Scientist: The target is Cystatin-B: MMMCGGLSDPVAADEKVQTICDGVKNHVEAKLGKNYGVFTAKSYTTQVVAGTNYFIKVHVGGDEHIHLRVYQRLPCNGGETELSDVQEGKSHHDPIEHF

The starting antibody Fv, numbered sequentially along each chain, is: VH: DVQLQESGPSLVKPSQTLSLTCSVTGDSIKHNEGSWIRKFPGNRLEYMGYVDDREDTYYNPSLKSRISITRDTSKNQYYLDLNSVTTEDTATYYCANTGTEYWGQGTLVTVSA VL: DIVLTQSPATLSVTPGNSVSLSCRASQSIDDNLHWYQQKSHESPRLLIKYAKESASGIPSRFSGSGSGTDFTLSINSVETEDFGMYFCQQNYDLPLTFGGGTKLEIK

The two are predicted to dock like this:
Amino acid sequence: MMMCGGLSDPVAADEKVQTICDGVKNHVEAKLGKNYGVFTAKSYTTQVVAGTNYFIKVHVGGDEHIHLRVYQRLPCNGGETELSDVQEGKSHHDPIEHF
Amino acid sequence: DVQLQESGPSLVKPSQTLSLTCSVTGDSIKHNEGSWIRKFPGNRLEYMGYVDDREDTYYNPSLKSRISITRDTSKNQYYLDLNSVTTEDTATYYCANTGTEYWGQGTLVTVSA
Amino acid sequence: DIVLTQSPATLSVTPGNSVSLSCRASQSIDDNLHWYQQKSHESPRLLIKYAKESASGIPSRFSGSGSGTDFTLSINSVETEDFGMYFCQQNYDLPLTFGGGTKLEIK
């Protein structure tokens, strides 16, 4: 097994991760110039930083998915979230990769 | 494969500045957070601080502003400077990439007259 | 600073048996607890993140449990390669802090 700086295998999204996605939805839409009627987290993985980096696959309608990178600050400070980046043009099959 | 390697002097005299380099191969540090951690004799670990992908830094207050953490993305390296060292700074120094997920092998630095 | 207390300091086990290692936090940290393994002359290796989530490439015999202040790393059917030091780390508040470690050794 290869140990590298890649992401851990994704797990199914839950209500916590959906809440994170909902909290950055407006920033995602502003960045991409879009409005999403469907914005459903499907799977995610994390990186251990001072705080948490989330990498999330989000279904946005049809077979279209996007991947989000979201930084969540340490819990002691309320766990504020910030959108770091977005990848468009994903399908449900596309693996979540570091970006 | 991501690998980290610490380098620098193994012996530093009291009152001098300890300067270490962390060379990262197999991934770019541009979008990552780099951290420094040290292990004292007796296995106590101390988190020293980080530099993140926005160049923001955090330094453990225990180091009383003696610490500086920087990076150079063109060389894919992190750096640690610890000023005004004493024998209490004798430790094995580790760098870690993506926060604290992947660590280097560590380098022992002895502070002695 | 958040103090993590690991126990026991040393745990002797015959290969094939199962063990549990304890980490207790001085305040609630929810699930913000990570486990590392460090064998002699090796880099620390992340085993479990966020109390229960296995890191990439970690054998299934390692599992984590707990939340709040009490956390456990379990190793089912210890193998000879598992002997070494185990550290917990909290990721709740800065500075990040580590436990004092548990040495797992052959009985």

Colleague: Every structure and binding outcome here is a prediction from a modeled interface, not a measurement.

Scientist: What happens with heavy E101V + light N91L?

Colleague: The pair is predicted to be deleterious. Heavy E101 in CDR-H3 hydrogen-bonds to the backbone of target V48, and light N91 in CDR-L3 to that of target V49 and G51. Valine and leucine side chains cannot make those bonds. The mutant has no reliable placement, so that explanation is an inference.

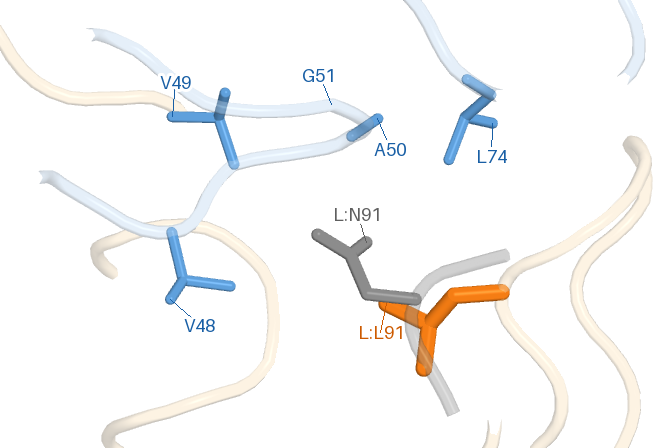
Light N91L near target V49 and G51, with the old side chain gray, the new one orange and target residues blue. The close-ups each come from a single predicted structure, whose polar contacts are dashed; the text goes by what most predictions agree on, which may be fewer bonds.

Scientist: And heavy E33D + light D31A?

Colleague: Predicted affinity is lower. In CDR-H1, the shorter aspartate still touches target V49 but loses the hydrogen bond to the target A50 backbone, perhaps for lack of reach. Light A31 gives up a faint contact with target K16. Heavy E101 also stops packing on target V48, and light Y92 loses its backbone bond to target C76.

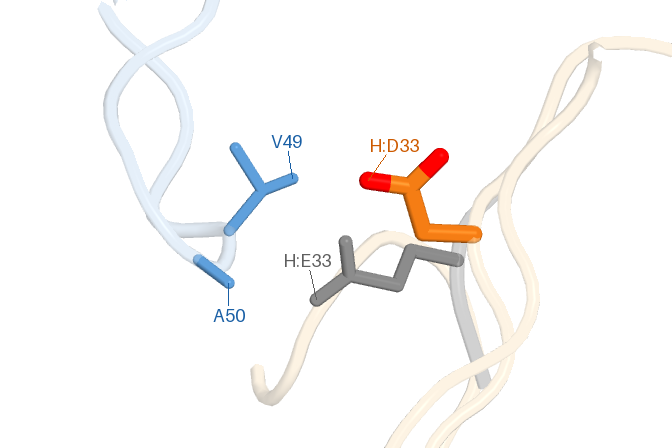
Heavy E33D beside target V49 and A50.

Scientist: How does heavy D52N + light Y50W fare?

Colleague: It is predicted to be beneficial and becomes the running best. In CDR-L2, light Y50 lies against target T46 and T52, hydrogen-bonding to T52. Tryptophan bonds to T46 instead and also covers target V48, although light Y92 loses its backbone bond to target C76. Heavy position 52 has no lasting contact either way. The broader ring is a plausible cause, but neither mutation is tried alone.

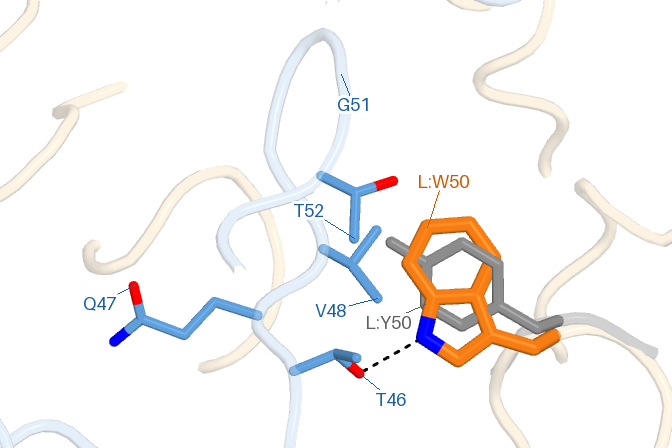
Light Y50W with target T46, V48 and T52.

Scientist: What about heavy D53L + light K49E?

Colleague: The predicted effect is strongly negative. Heavy D53 in CDR-H2 forms a salt bridge with target R69. Light K49, a framework residue, hydrogen-bonds to target S8 and the T46 backbone while resting on V48. Leucine removes a charge partner, and glutamate cannot donate bonds as lysine does. Either could matter, and the mutant's position on the target is uncertain.

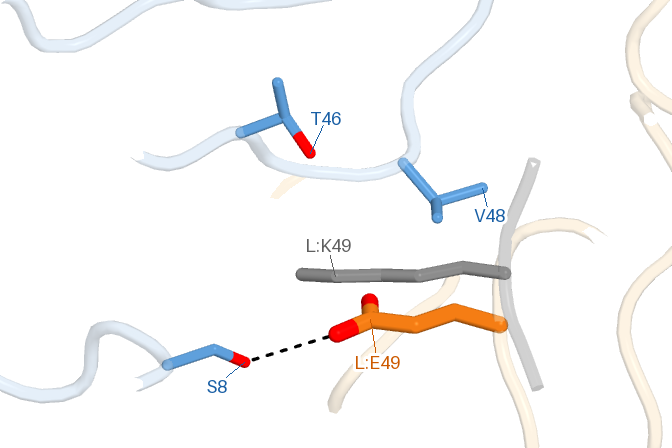
Light K49E near target S8, T46 and V48.

Scientist: What comes of heavy H31F + N32S + R54K?

Colleague: Predicted affinity is higher, so all three join the running best. In CDR-H1, F31 keeps the backbone bond to target R69 and extends its packing from target F99 to H98, a good setting for an aromatic ring. S32 gives up asparagine's hydrogen bond to target H98, but heavy D27 gains one. In CDR-H2, K54 forms a salt bridge with target E82, which arginine only grazes in the previous running best. The credit belongs to the set.

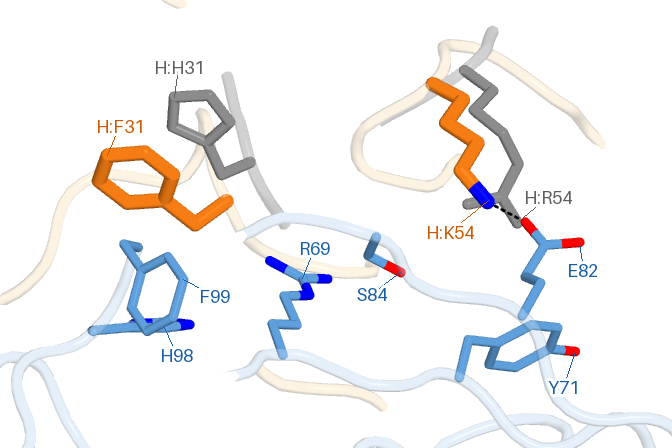
Heavy H31F + R54K with target R69, E82, H98 and F99.

Scientist: And heavy F31D + light H34E?

Colleague: That is predicted to be very harmful. Heavy F31 lies against target H98 and F99, and light H34 in CDR-L1 against target V48. Replacing these rings with acids probably sacrifices packing and puts charge beside nonpolar surfaces, though no trustworthy pose emerges to confirm it.

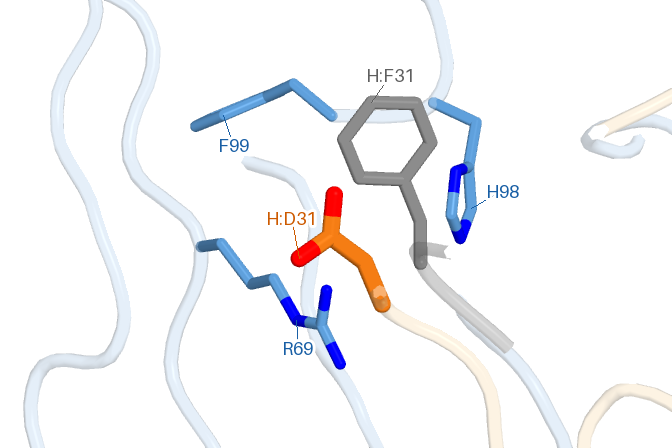
Heavy F31D near target R69, H98 and F99.

Scientist: What does light D93T do alone?

Colleague: It is predicted to be neutral and is not carried forward. Both side chains touch target C76 from CDR-L3, so the charge seems unnecessary. Light Y92 regains its backbone bond to target C76, without an evident benefit.

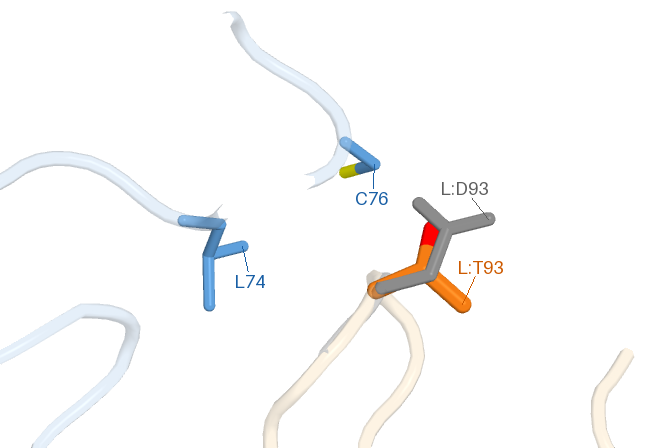
Light D93T beside target L74 and C76.

Scientist: And heavy T98N?

Colleague: The predicted effect is positive, and this becomes the running best. Threonine in CDR-H3 simply packs against target Q47. Asparagine keeps that contact and adds a hydrogen bond to the backbone of target G6. Its amide extends farther than threonine's hydroxyl, which likely explains the gain from this single mutation.

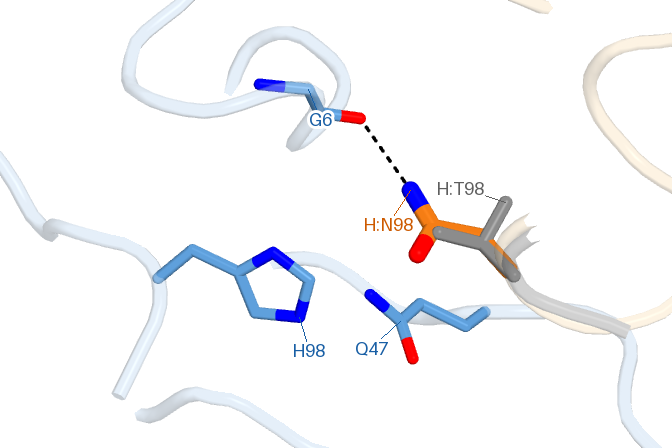
Heavy T98N with target G6 and Q47.

Scientist: How about heavy D53Y + light S56Y + light Y92S?

Colleague: Together they are predicted to be deleterious. Heavy Y53 trades the salt bridge with target R69 for packing against it and a hydrogen bond to target S84. Light Y56 in CDR-L2 rests on target S8 and D9 but lacks serine's bond to the D9 backbone, and light K49 loses its bond to target S8. Light S92 gains a backbone bond to target C76 but leaves target P75 without tyrosine's packing. The new contacts apparently do not repay the losses.

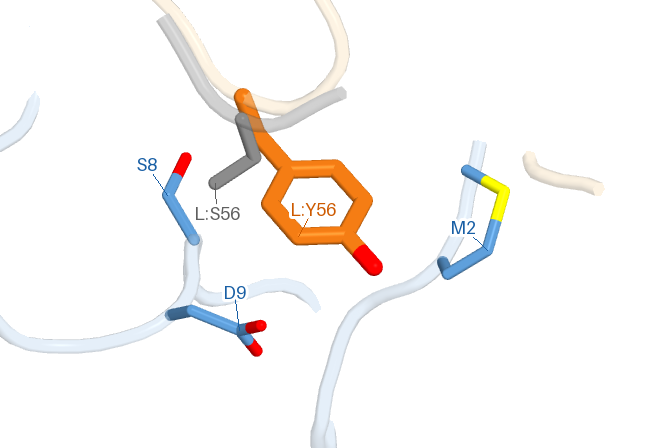
Light S56Y beside target S8 and D9.

Scientist: What if the mutation is heavy N98H?

Colleague: That is predicted to be harmless, with no real gain, so asparagine stays. Histidine loses the bond to the target G6 backbone but forms one to target Q47, and packs against target G6, Q47 and H98. The exchange looks about even, suggesting that either polar side chain can find a partner here.

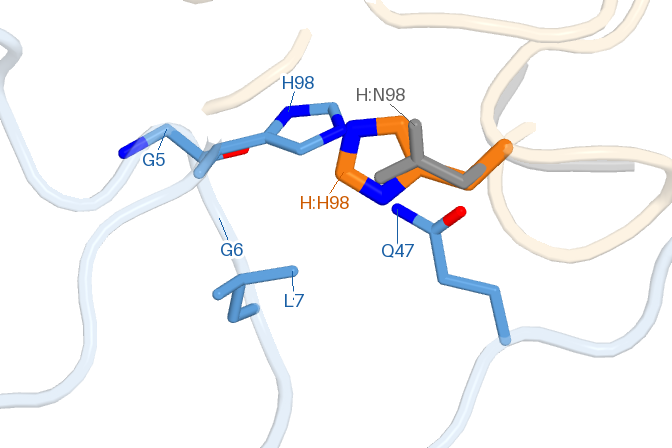
Heavy N98H among target G6, Q47 and H98.

Scientist: What about heavy K54N + heavy G99N + light E53D?

Colleague: Predicted affinity is much lower. Asparagine cannot reproduce the salt bridge from heavy K54 to target E82. Heavy G99 just brushes target V48 and V49, so a side chain there might crowd them or distort CDR-H3. Light E53 has only marginal contact with target Y44 and T46. The mutant is not placed reliably, so these remain possibilities.

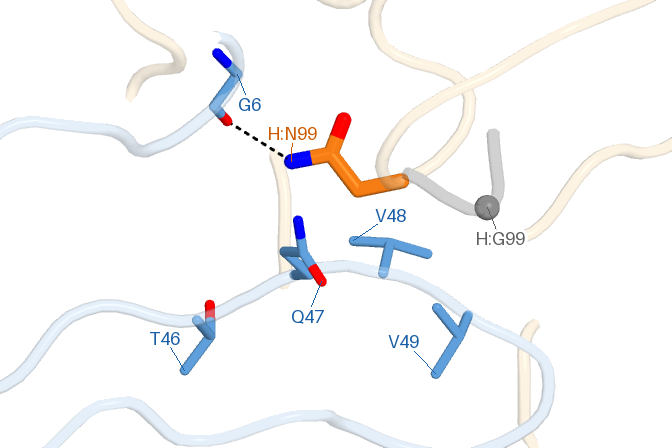
Heavy G99N near target Q47, V48 and V49.

Scientist: And heavy F31Q + S32G + N98V?

Colleague: The predicted effect is negative, and large. Heavy Q31 adds a hydrogen bond to target R69 and still touches target F99, but no longer packs on target H98. Heavy G32 loses serine's light touch on that histidine. Heavy V98 stays against target Q47 without the bond to target G6, and light S56 loses its bond to target D9. The added bond seems a poor return for all this.

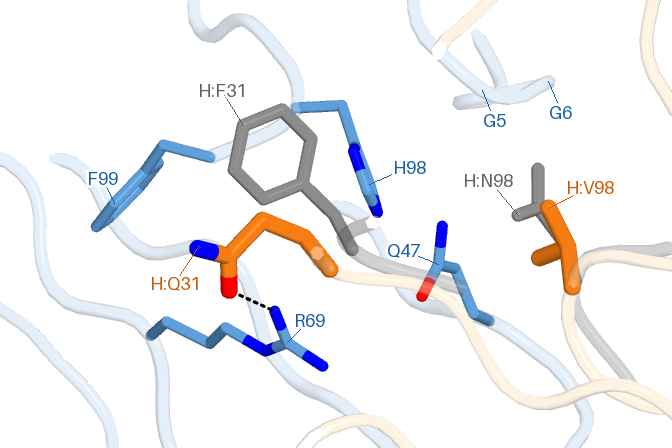
Heavy F31Q + N98V with target G6, Q47, R69, H98 and F99.

Scientist: How does heavy Y50K + heavy D53P + light N32D turn out?

Colleague: It is predicted to be highly deleterious. In CDR-H2, lysine still touches target A50, but offers a charged chain instead of a ring to that nonpolar residue. Proline loses the salt bridge to target R69 and may strain the loop. Light position 32 skims target P75 either way, while light K49 loses its bond to target S8. Each trial replacing heavy D53 fares worse, though always alongside other mutations.

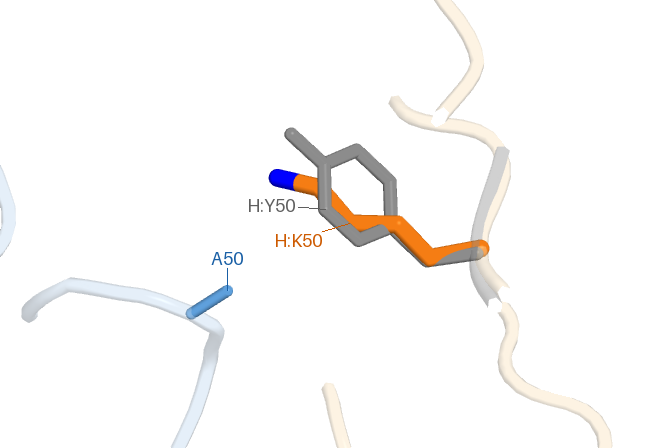
Heavy Y50K beside target A50.

Scientist: What does heavy E33F do?

Colleague: This mutation alone is predicted to be very harmful. Phenylalanine packs against target V49 and Y71 but cannot bond to the target A50 backbone. Other backbone contacts go too: heavy F31 with target R69, heavy N98 with target G6, and light S56 with target D9. The ring may shift the whole fit. Aspartate also misses the A50 bond, so glutamate's length and polarity both seem useful.

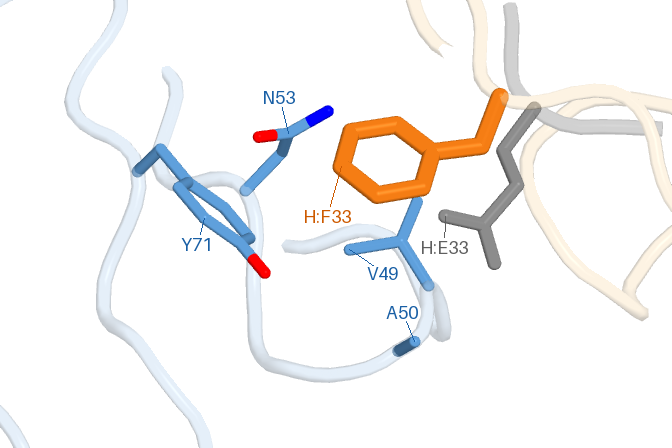
Heavy E33F with target V49, A50 and Y71.

Scientist: And heavy S32G on its own?

Colleague: Predicted affinity is lower. Both residues only graze target H98, so direct contacts do not explain it. Heavy N98 loses its bond to target G6, perhaps because glycine loosens the neighboring CDR-H1. The drop is smaller than with heavy F31Q + S32G + N98V, suggesting that at least one of the other mutations adds harm there.

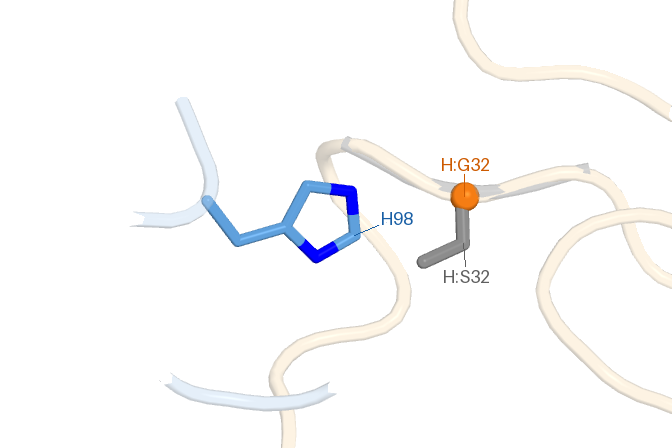
Heavy S32G near target H98.

Scientist: Which design is best overall?

Colleague: The one carrying heavy H31F + N32S + D52N + R54K + T98N and light Y50W. Its interface is modeled with confidence, and its predicted affinity is much higher than at the start: VH: DVQLQESGPSLVKPSQTLSLTCSVTGDSIKFSEGSWIRKFPGNRLEYMGYVNDKEDTYYNPSLKSRISITRDTSKNQYYLDLNSVTTEDTATYYCANNGTEYWGQGTLVTVSA VL: DIVLTQSPATLSVTPGNSVSLSCRASQSIDDNLHWYQQKSHESPRLLIKWAKESASGIPSRFSGSGSGTDFTLSINSVETEDFGMYFCQQNYDLPLTFGGGTKLEIK

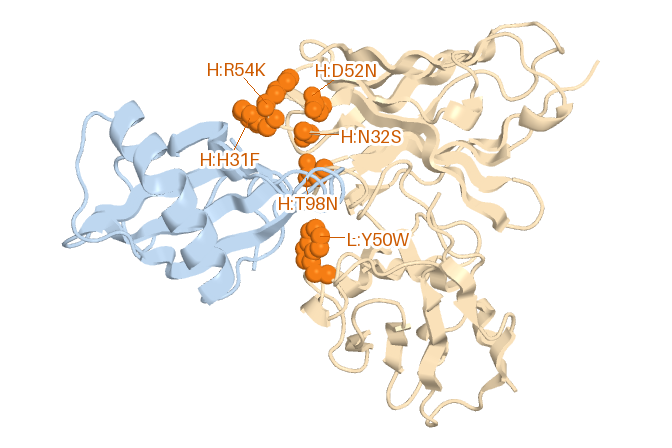
The final complex, with the target pale blue, the binder pale orange and side chains that differ from the start as orange spheres.

Scientist: So what does this target want from a binder?

Colleague: The predictions favor surrounding target T46 through T52 with both backbone hydrogen bonds and packing. Heavy E33, T100 and E101 and light K49 and N91 supply the bonds, while rings at heavy Y50 and light H34 and W50 supply packing.

Around that core, they favor an aromatic at heavy 31 against target H98 and F99, an acid at heavy 53 for target R69, and lysine at heavy 54 for target E82. Heavy 98 suits asparagine or histidine, reaching target G6 or Q47, and light 93 accepts aspartate or threonine.

The clearest things to avoid are a bulky ring at heavy 33 and glycine at heavy 32. Combined mutations also argue, less directly, against breaking the salt bridges, putting charges in place of the packing rings, or replacing backbone-binding polar side chains with hydrophobic ones.